The target was the translation initiation factor 5A-like N-terminal domain-containing protein from Archaea.

Target sequence: MKKSAKEIKKDDEILVAGKKCKVLGIEISDIGKHGKSKVRLELLTPENEKLVIIRPDDYPFEVV

Starting binder: SDEELLDLIDDNFLDFIVSLIFEAKGFSIKQLVNEFKEAPSYFNDFKRVIRSKRAYRYLKRKAFKKLKSKKLRRYFDELVRVVRSQ

Modelled complex:
């Protein structure tokens, strides 16, 4: 199943670079020049490391 | 024009590019390009920017303020090389 970055919720599991990551948090910020908000996701990797990623708000993620 | 290309390089664009580089495993430029293509507007803007000498120099300077390690800078350079070849 796919969701856009702005639709991601805490505790969702998403694929990032082929890894299943658990969403620990989400922050959506102001619209930039391209007409898109940026979405900041705090993730937990399978290695139990925190990873912060930034995507445009319409970026598609595979939810597993 | 170069001025229009420079306008494409805003904070959200830079944050996205830098984020992609940080999340790359050291061996998967193909996956970086595939992830980048899922943001087609930014991918197309990036292709335009890296074909302009002035805009590319500006992008690289801004990105390298955030990409401090030799490894991260190598990933950025490789991403540019692969995208230019398409």
């Amino acid at each position: 199943m796919k969701k856009s970055a702005k639709e991601i919720k805490k505790d969702d599991e998403i694929l990032v670079a082929g890894k299943k990551c658990k969403v620990l948090g989400i922050e959506i910020s102001d619209i930039g020049k391209h007409g898109k908000s940026k979405v900041r996701l705090e993730l937990l990797t399978p290695e139990n490391e925190k990873l912060v990623i930034i995507r445009p708000d319409d970026y598609p993620f595979e939810v597993v | 024009s170069d001025e229009e290309l420079l306008d494409l390089i805003d904070d959200n664009f830079l944050d996205f590019i830098v984020s992609l580089i940080f999340e790359a495993k050291g061996f998967s430029i193909k996956q970086l390009v595939n992830e980048f293509k899922e943001a087609p507007s930014y991918f197309n803007d990036f292709k335009r920017v890296i074909r302009s000498k002035r805009a590319y120099r500006y992008l690289k300077r801004k990105a390298f303020k955030k990409l401090k390690s030799k490894k991260l800078r190598r990933y950025f350079d490789e991403l540019v090389r692969v995208v230019r070849s398409q």

All structures and effects on binding were computed, and none was tested by experiment.

## Mutant 1: Asp10 to Tyr

Let's begin in a binder loop, where Asp10 lay against the target's Lys33 and hydrogen-bonded to its backbone. With Tyr there, computed binding hardly moved, so the starting binder remained the working design. The ring rested on target Lys33 and His34 without that bond, perhaps trading one modest contact for another.

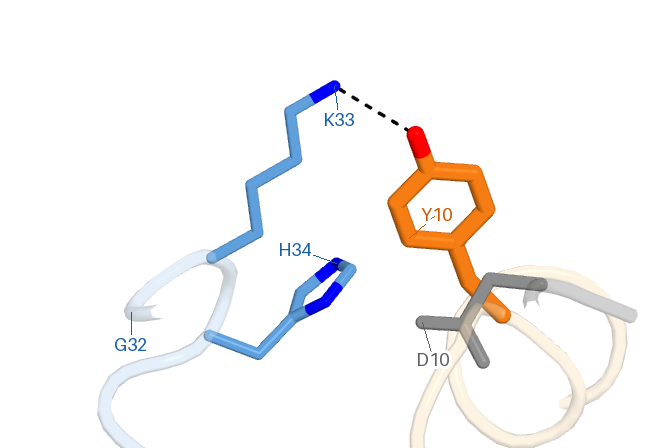
Asp10 to Tyr beside target Gly32, Lys33 and His34, with the old side chain gray, the new one orange and target residues blue. Only one of the repeated predictions is pictured each time, with dashes for its possible hydrogen bonds; only those that persist from model to model count as bonds in the text.

## Mutant 2: Glu23 to Gln

In the binder's second helix, Glu23 touched target Ile53 and formed a salt bridge with Arg55. Its neutral counterpart, Gln, ranked about level and was not kept. It still met Ile53 and hydrogen-bonded to Arg55, suggesting that a polar partner sufficed, even without a charge.

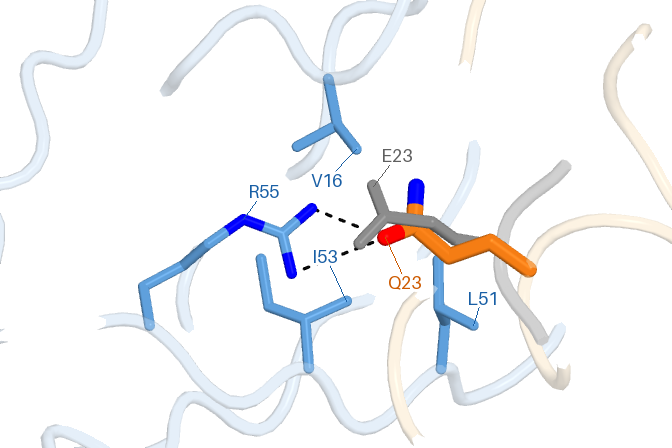
Glu23 to Gln near target Ile53 and Arg55.

## Mutant 3: Ala39 to Trp

Ala39, a small binder loop residue, sat against target Tyr59. Replacing it with Trp was predicted to weaken binding. Trp reached target Lys36, Pro56, Asp58, Tyr59 and Pro60, but binder Glu35 lost its salt bridge to Arg55 and its backbone hydrogen bond to Tyr59. The bulk probably disturbed more than it added.

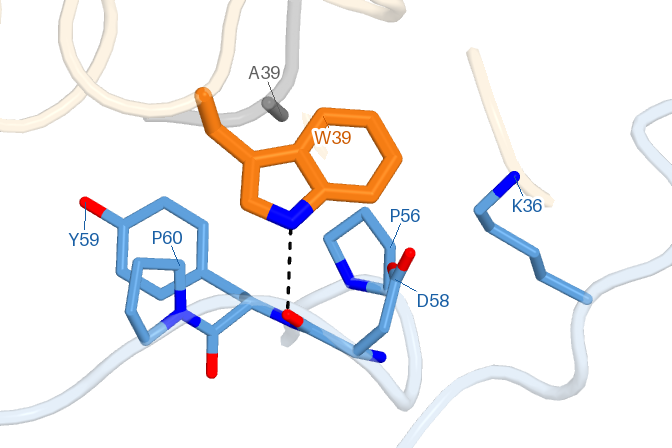
Ala39 to Trp among target Lys36, Pro56, Asp58, Tyr59 and Pro60.

## Mutant 4: Leu20 to Glu

Back in helix 2, Leu20 only grazed target Arg55. Putting Glu there made a far poorer predicted binder, with no reliable placement on the target. Despite the nearby positive charge, Leu may have been needed for hydrophobic packing within the binder.

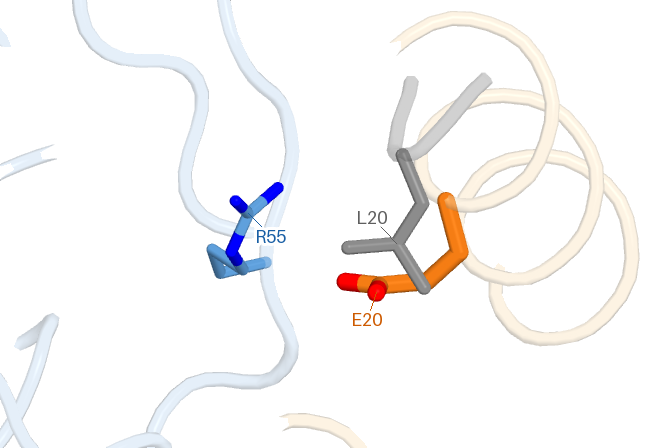
Leu20 to Glu beside target Arg55.

## Mutant 5: Asp10 to Gln and Glu23 to Trp

Two replacements came together here, at Asp10, which held target Lys33, and Glu23, which met Ile53 and Arg55. Computed binding fell sharply, and the complex was too uncertain to interpret. Trp may have crowded Arg55, but neither replacement could be blamed alone.

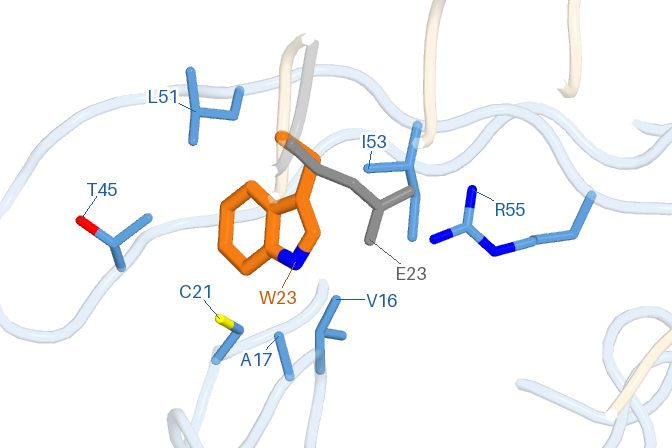
Glu23 to Trp near target Leu51, Ile53 and Arg55.

## Mutant 6: Phe16 to Tyr

Phe16, in helix 2, lay across target Arg55 and Pro56. What did adding one hydroxyl do? The Tyr mutant ranked far lower. Both contacts survived, so they offered no explanation; possibly the hydroxyl was shielded from water without finding a partner.

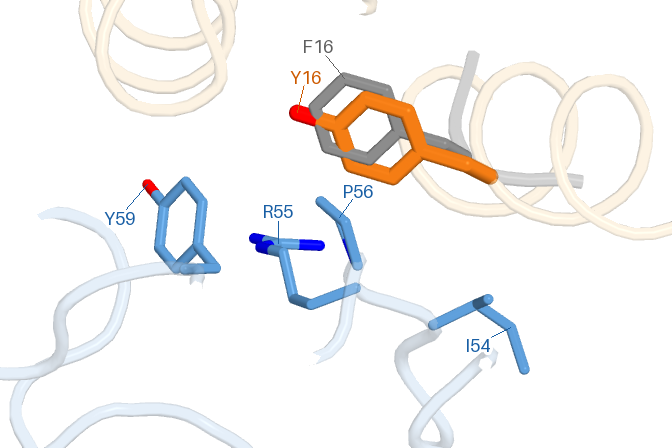
Phe16 to Tyr beside target Arg55 and Pro56.

## Mutant 7: Asp15 to Thr

Next door, Asp15 formed a salt bridge with target Lys38 and touched Ile54. Thr was expected to reduce affinity greatly. It touched both residues but lacked the charge, and binder Ser19 lost its hydrogen bond to target Arg55. Binder Asp11 took over the salt bridge, apparently an inadequate substitute.

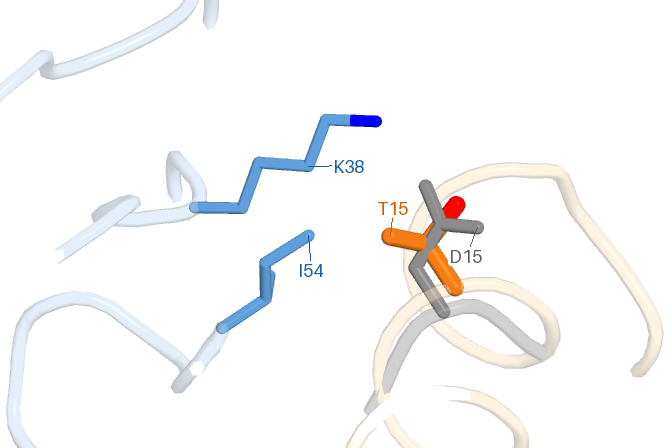
Asp15 to Thr beside target Lys38 and Ile54.

## Mutant 8: Glu23 to Ile

Glu23, the partner of target Ile53 and Arg55, next became hydrophobic Ile. Computed binding went down. Ile abandoned both for target Leu51. Since Gln had been tolerated, the likely cost was losing a long side chain with a polar tip.

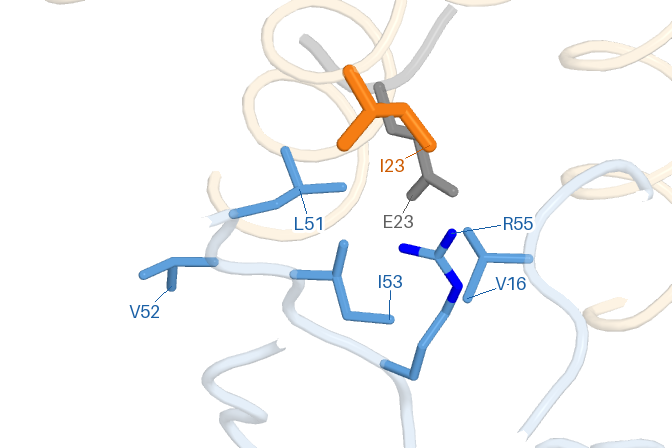
Glu23 to Ile near target Leu51, Ile53 and Arg55.

## Mutant 9: Ser19 to Leu

Ser19, in helix 2, nestled against a target strand, hydrogen-bonding to the backbone of Ile54 and to Arg55. Leu was predicted to weaken binding severely, and no dependable complex emerged. Its larger side chain could not form hydrogen bonds and probably did not fit.

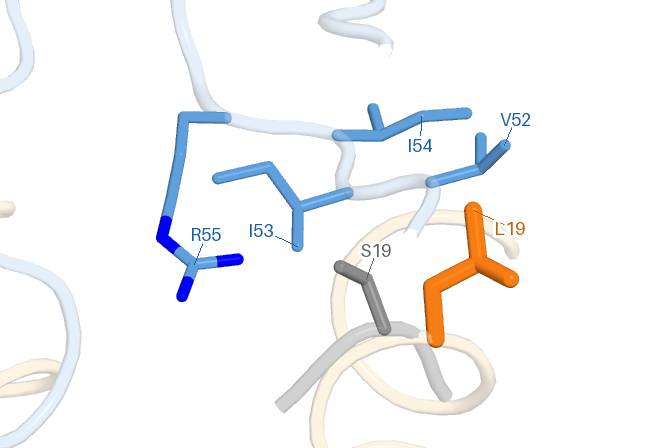
Ser19 to Leu beside target Val52, Ile53, Ile54 and Arg55.

## Mutant 10: Lys25 to His

Further along that helix, Lys25 had no lasting contact with the target. His left predicted binding essentially unchanged and was not retained. It made no steady contact either, presumably why the swap mattered so little.

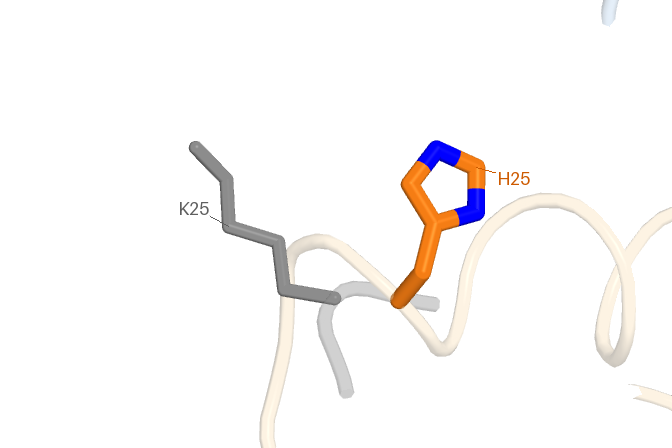
Lys25 to His, with the old binder superimposed on the new pose and no target residue nearby.

## Mutant 11: Ser19 to Thr

Now consider Thr in place of Ser19, preserving the hydroxyl that bonded to target Ile54 and Arg55. This mutant ranked far lower, and its position on the target was uncertain. Taken with Leu, that suggested there was no room here for even an extra methyl group.

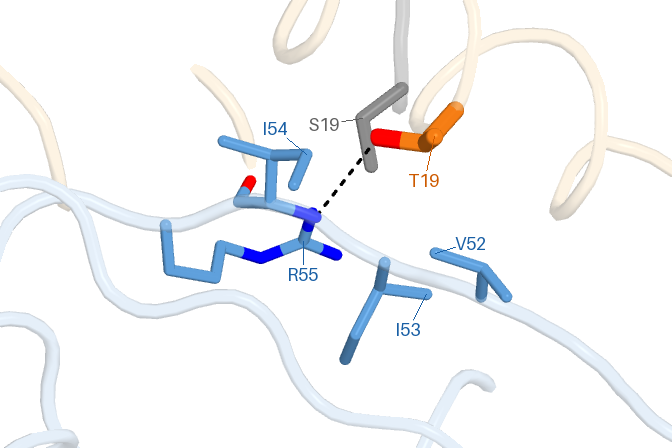
Ser19 to Thr beside target Val52, Ile53, Ile54 and Arg55.

## Mutant 12: Asp15 to Val

Val replaced the Asp15 that met target Lys38 and Ile54. The result was a much poorer predicted binder. Val kept only Ile54, and binder Ser19 again lost its bond to target Arg55. As with Thr, the missing charge was a likely cause, perhaps compounded by beta branching, which suits helices poorly.

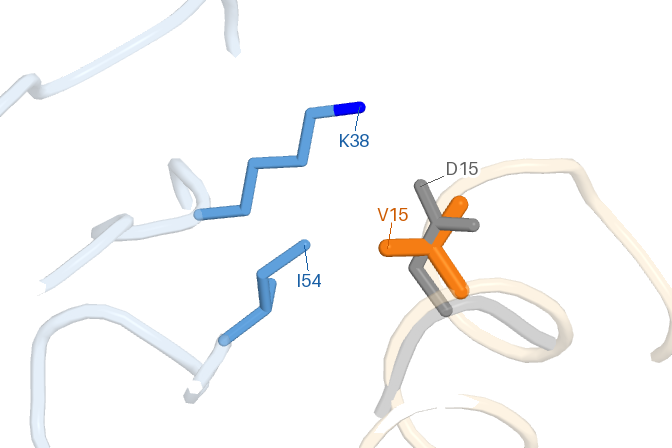
Asp15 to Val beside target Lys38 and Ile54.

## Mutant 13: Leu6 to Ile and Leu8 to Lys

In helix 1, Leu6 had no steady target contact, and Leu8 just brushed target His34. Together, their replacements were predicted to strengthen binding, and this became the working design. Neither new residue engaged the target consistently, and binder Ser19 lost its bond to target Arg55. The contacts did not explain the gain, nor could either replacement be credited separately.

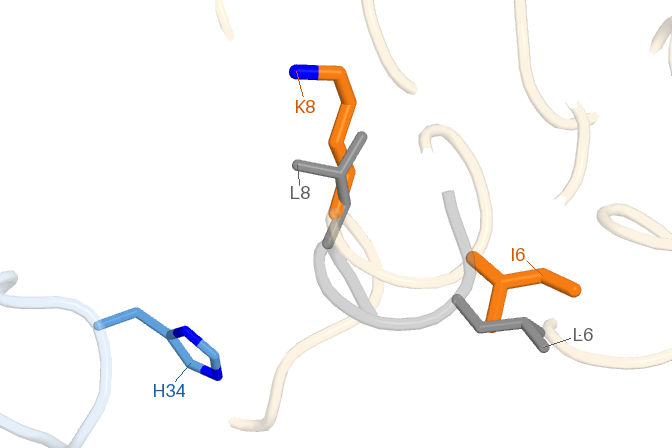
Leu6 to Ile and Leu8 to Lys, with target His34.

## Mutant 14: Asp15 to Trp

On this new background, Asp15 still paired with target Lys38 and touched Ile54. With Trp instead, the design ranked lower. The ring lay against both residues, binder Asp11 picked up the salt bridge, and Ser19 regained its bond to target Arg55. These contacts may have partly offset the lost charge.

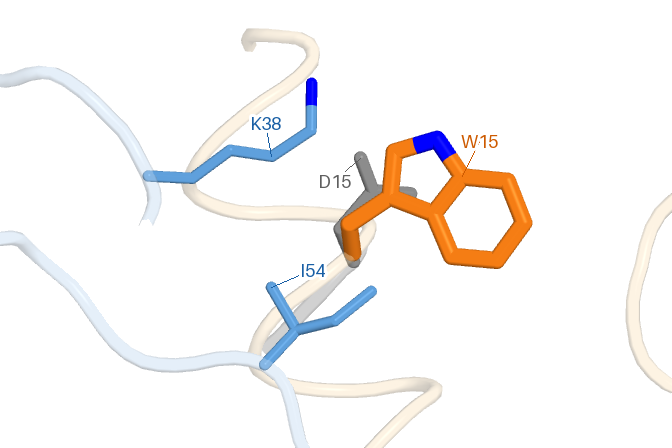
Asp15 to Trp beside target Lys38 and Ile54.

## Mutant 15: Asp10 to Ser

By now, loop residue Asp10 only skimmed target His34. Shortening it to Ser was expected to reduce affinity. Ser found no lasting partner, but so little contact was lost that the reason remained unclear.

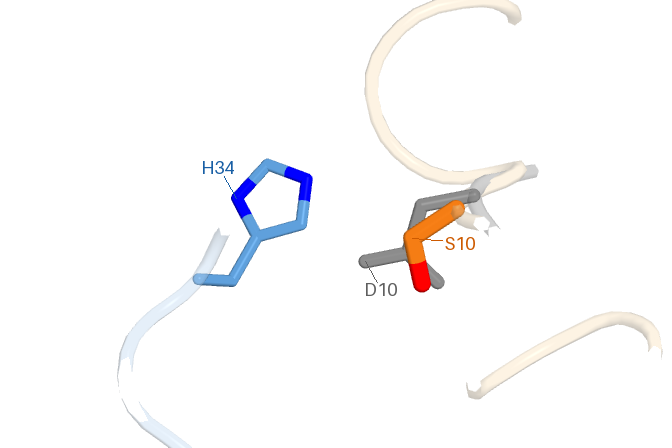
Asp10 to Ser near target His34.

## Mutant 16: Phe16 to Ser

This replacement removed the Phe16 ring that covered target Arg55 and Pro56. Computed binding dropped steeply. Ser reached only Pro56, and binder Glu35 lost its salt bridge to Arg55. Alongside the Tyr result, this pointed to a site that preferred a large, wholly nonpolar side chain.

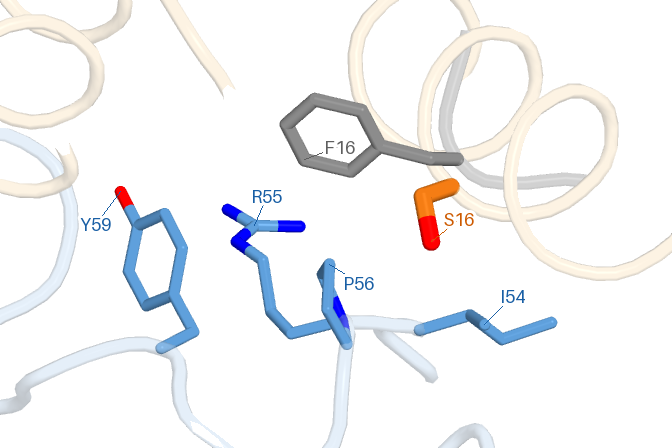
Phe16 to Ser beside target Arg55 and Pro56.

## Mutant 17: Gly26 to Gln

At the end of helix 2, Gly26 scarcely reached target Lys19. Gln was expected to enhance affinity and joined the working design. It lightly brushed target Lys19, Thr45, Glu49, Lys50 and Leu51. Binder Gln31 and Leu32 settled against target Ala17, although Glu35 lost its bonds to target Arg55 and Tyr59. Broader contact or a steadier helix might have explained the gain.

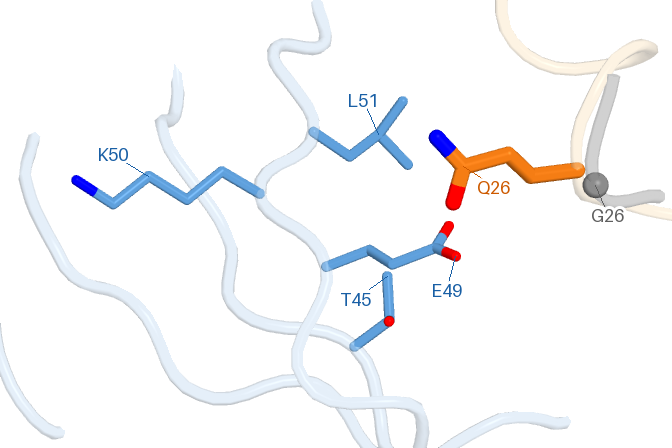
Gly26 to Gln near target Thr45, Glu49, Lys50 and Leu51.

## Mutant 18: Glu38 to Lys

The binder's Glu38, in helix 3, made only glancing contact with target Lys2 and Pro60. Reversing its charge gave a better predicted binder, and Lys was carried forward. It lay against target Tyr59 and Pro60, while binder Glu35 hydrogen-bonded to Tyr59, though Gln31 and Leu32 left target Ala17. Lysine's long hydrocarbon stem probably suited those two rings.

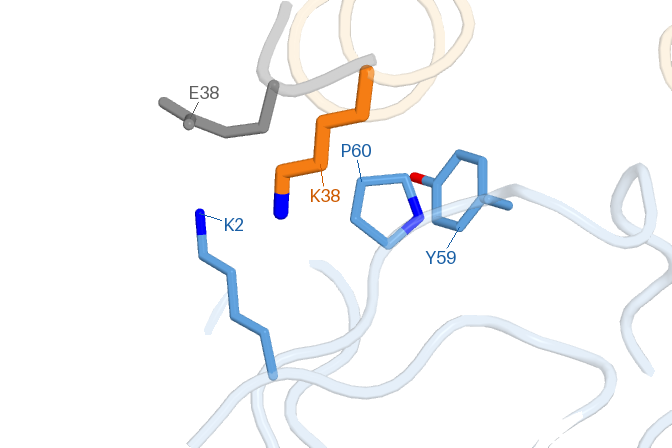
Binder Glu38 to Lys near target Lys2, Tyr59 and Pro60.

## What the predictions favored

The best design combined Leu6 to Ile, Leu8 to Lys, Gly26 to Gln and Glu38 to Lys. It ranked far higher than the start, with a confidently modelled interface.

Final binder: SDEELIDKIDDNFLDFIVSLIFEAKQFSIKQLVNEFKKAPSYFNDFKRVIRSKRAYRYLKRKAFKKLKSKKLRRYFDELVRVVRSQ

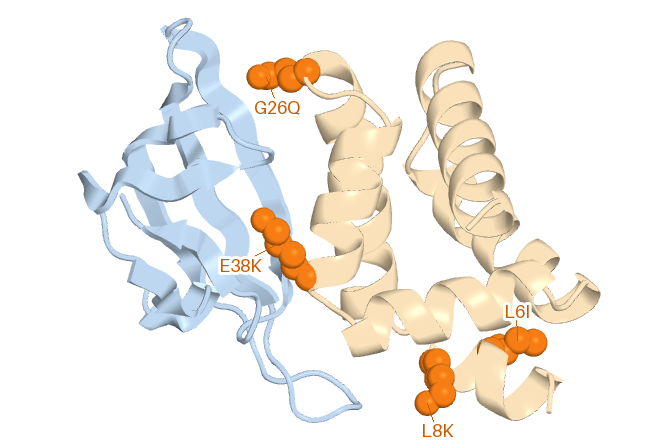
The final complex, with the target pale blue, the binder pale orange and side chains that differ from the start as orange spheres.

So what did this target want? The predictions favored binder helix 2 lying against the target strand from Ile53 to Pro56. Along that helix, they preferred acidic Asp15 opposite target Lys38, nonpolar Phe16 over Arg55 and Pro56, tiny Ser19 at the Ile54 backbone, hydrophobic Leu20, and Glu or Gln at 23 facing Arg55.

On one flank, binder Glu35, Lys38 and a small Ala39 gathered around target Tyr59. On the other, binder Asp7 and Asn12, never varied, held target Lys33 and Lys36. At the margins, the predictions favored the binder's Gln26 and its Ile6 and Lys8 pair.

They argued against removing the charge at binder position 15, shrinking or hydroxylating Phe16, enlarging Ser19, or putting Ser at 10, an acid at 20, Ile at 23 or Trp at 39. Touching more of the target was no guarantee of better predicted binding.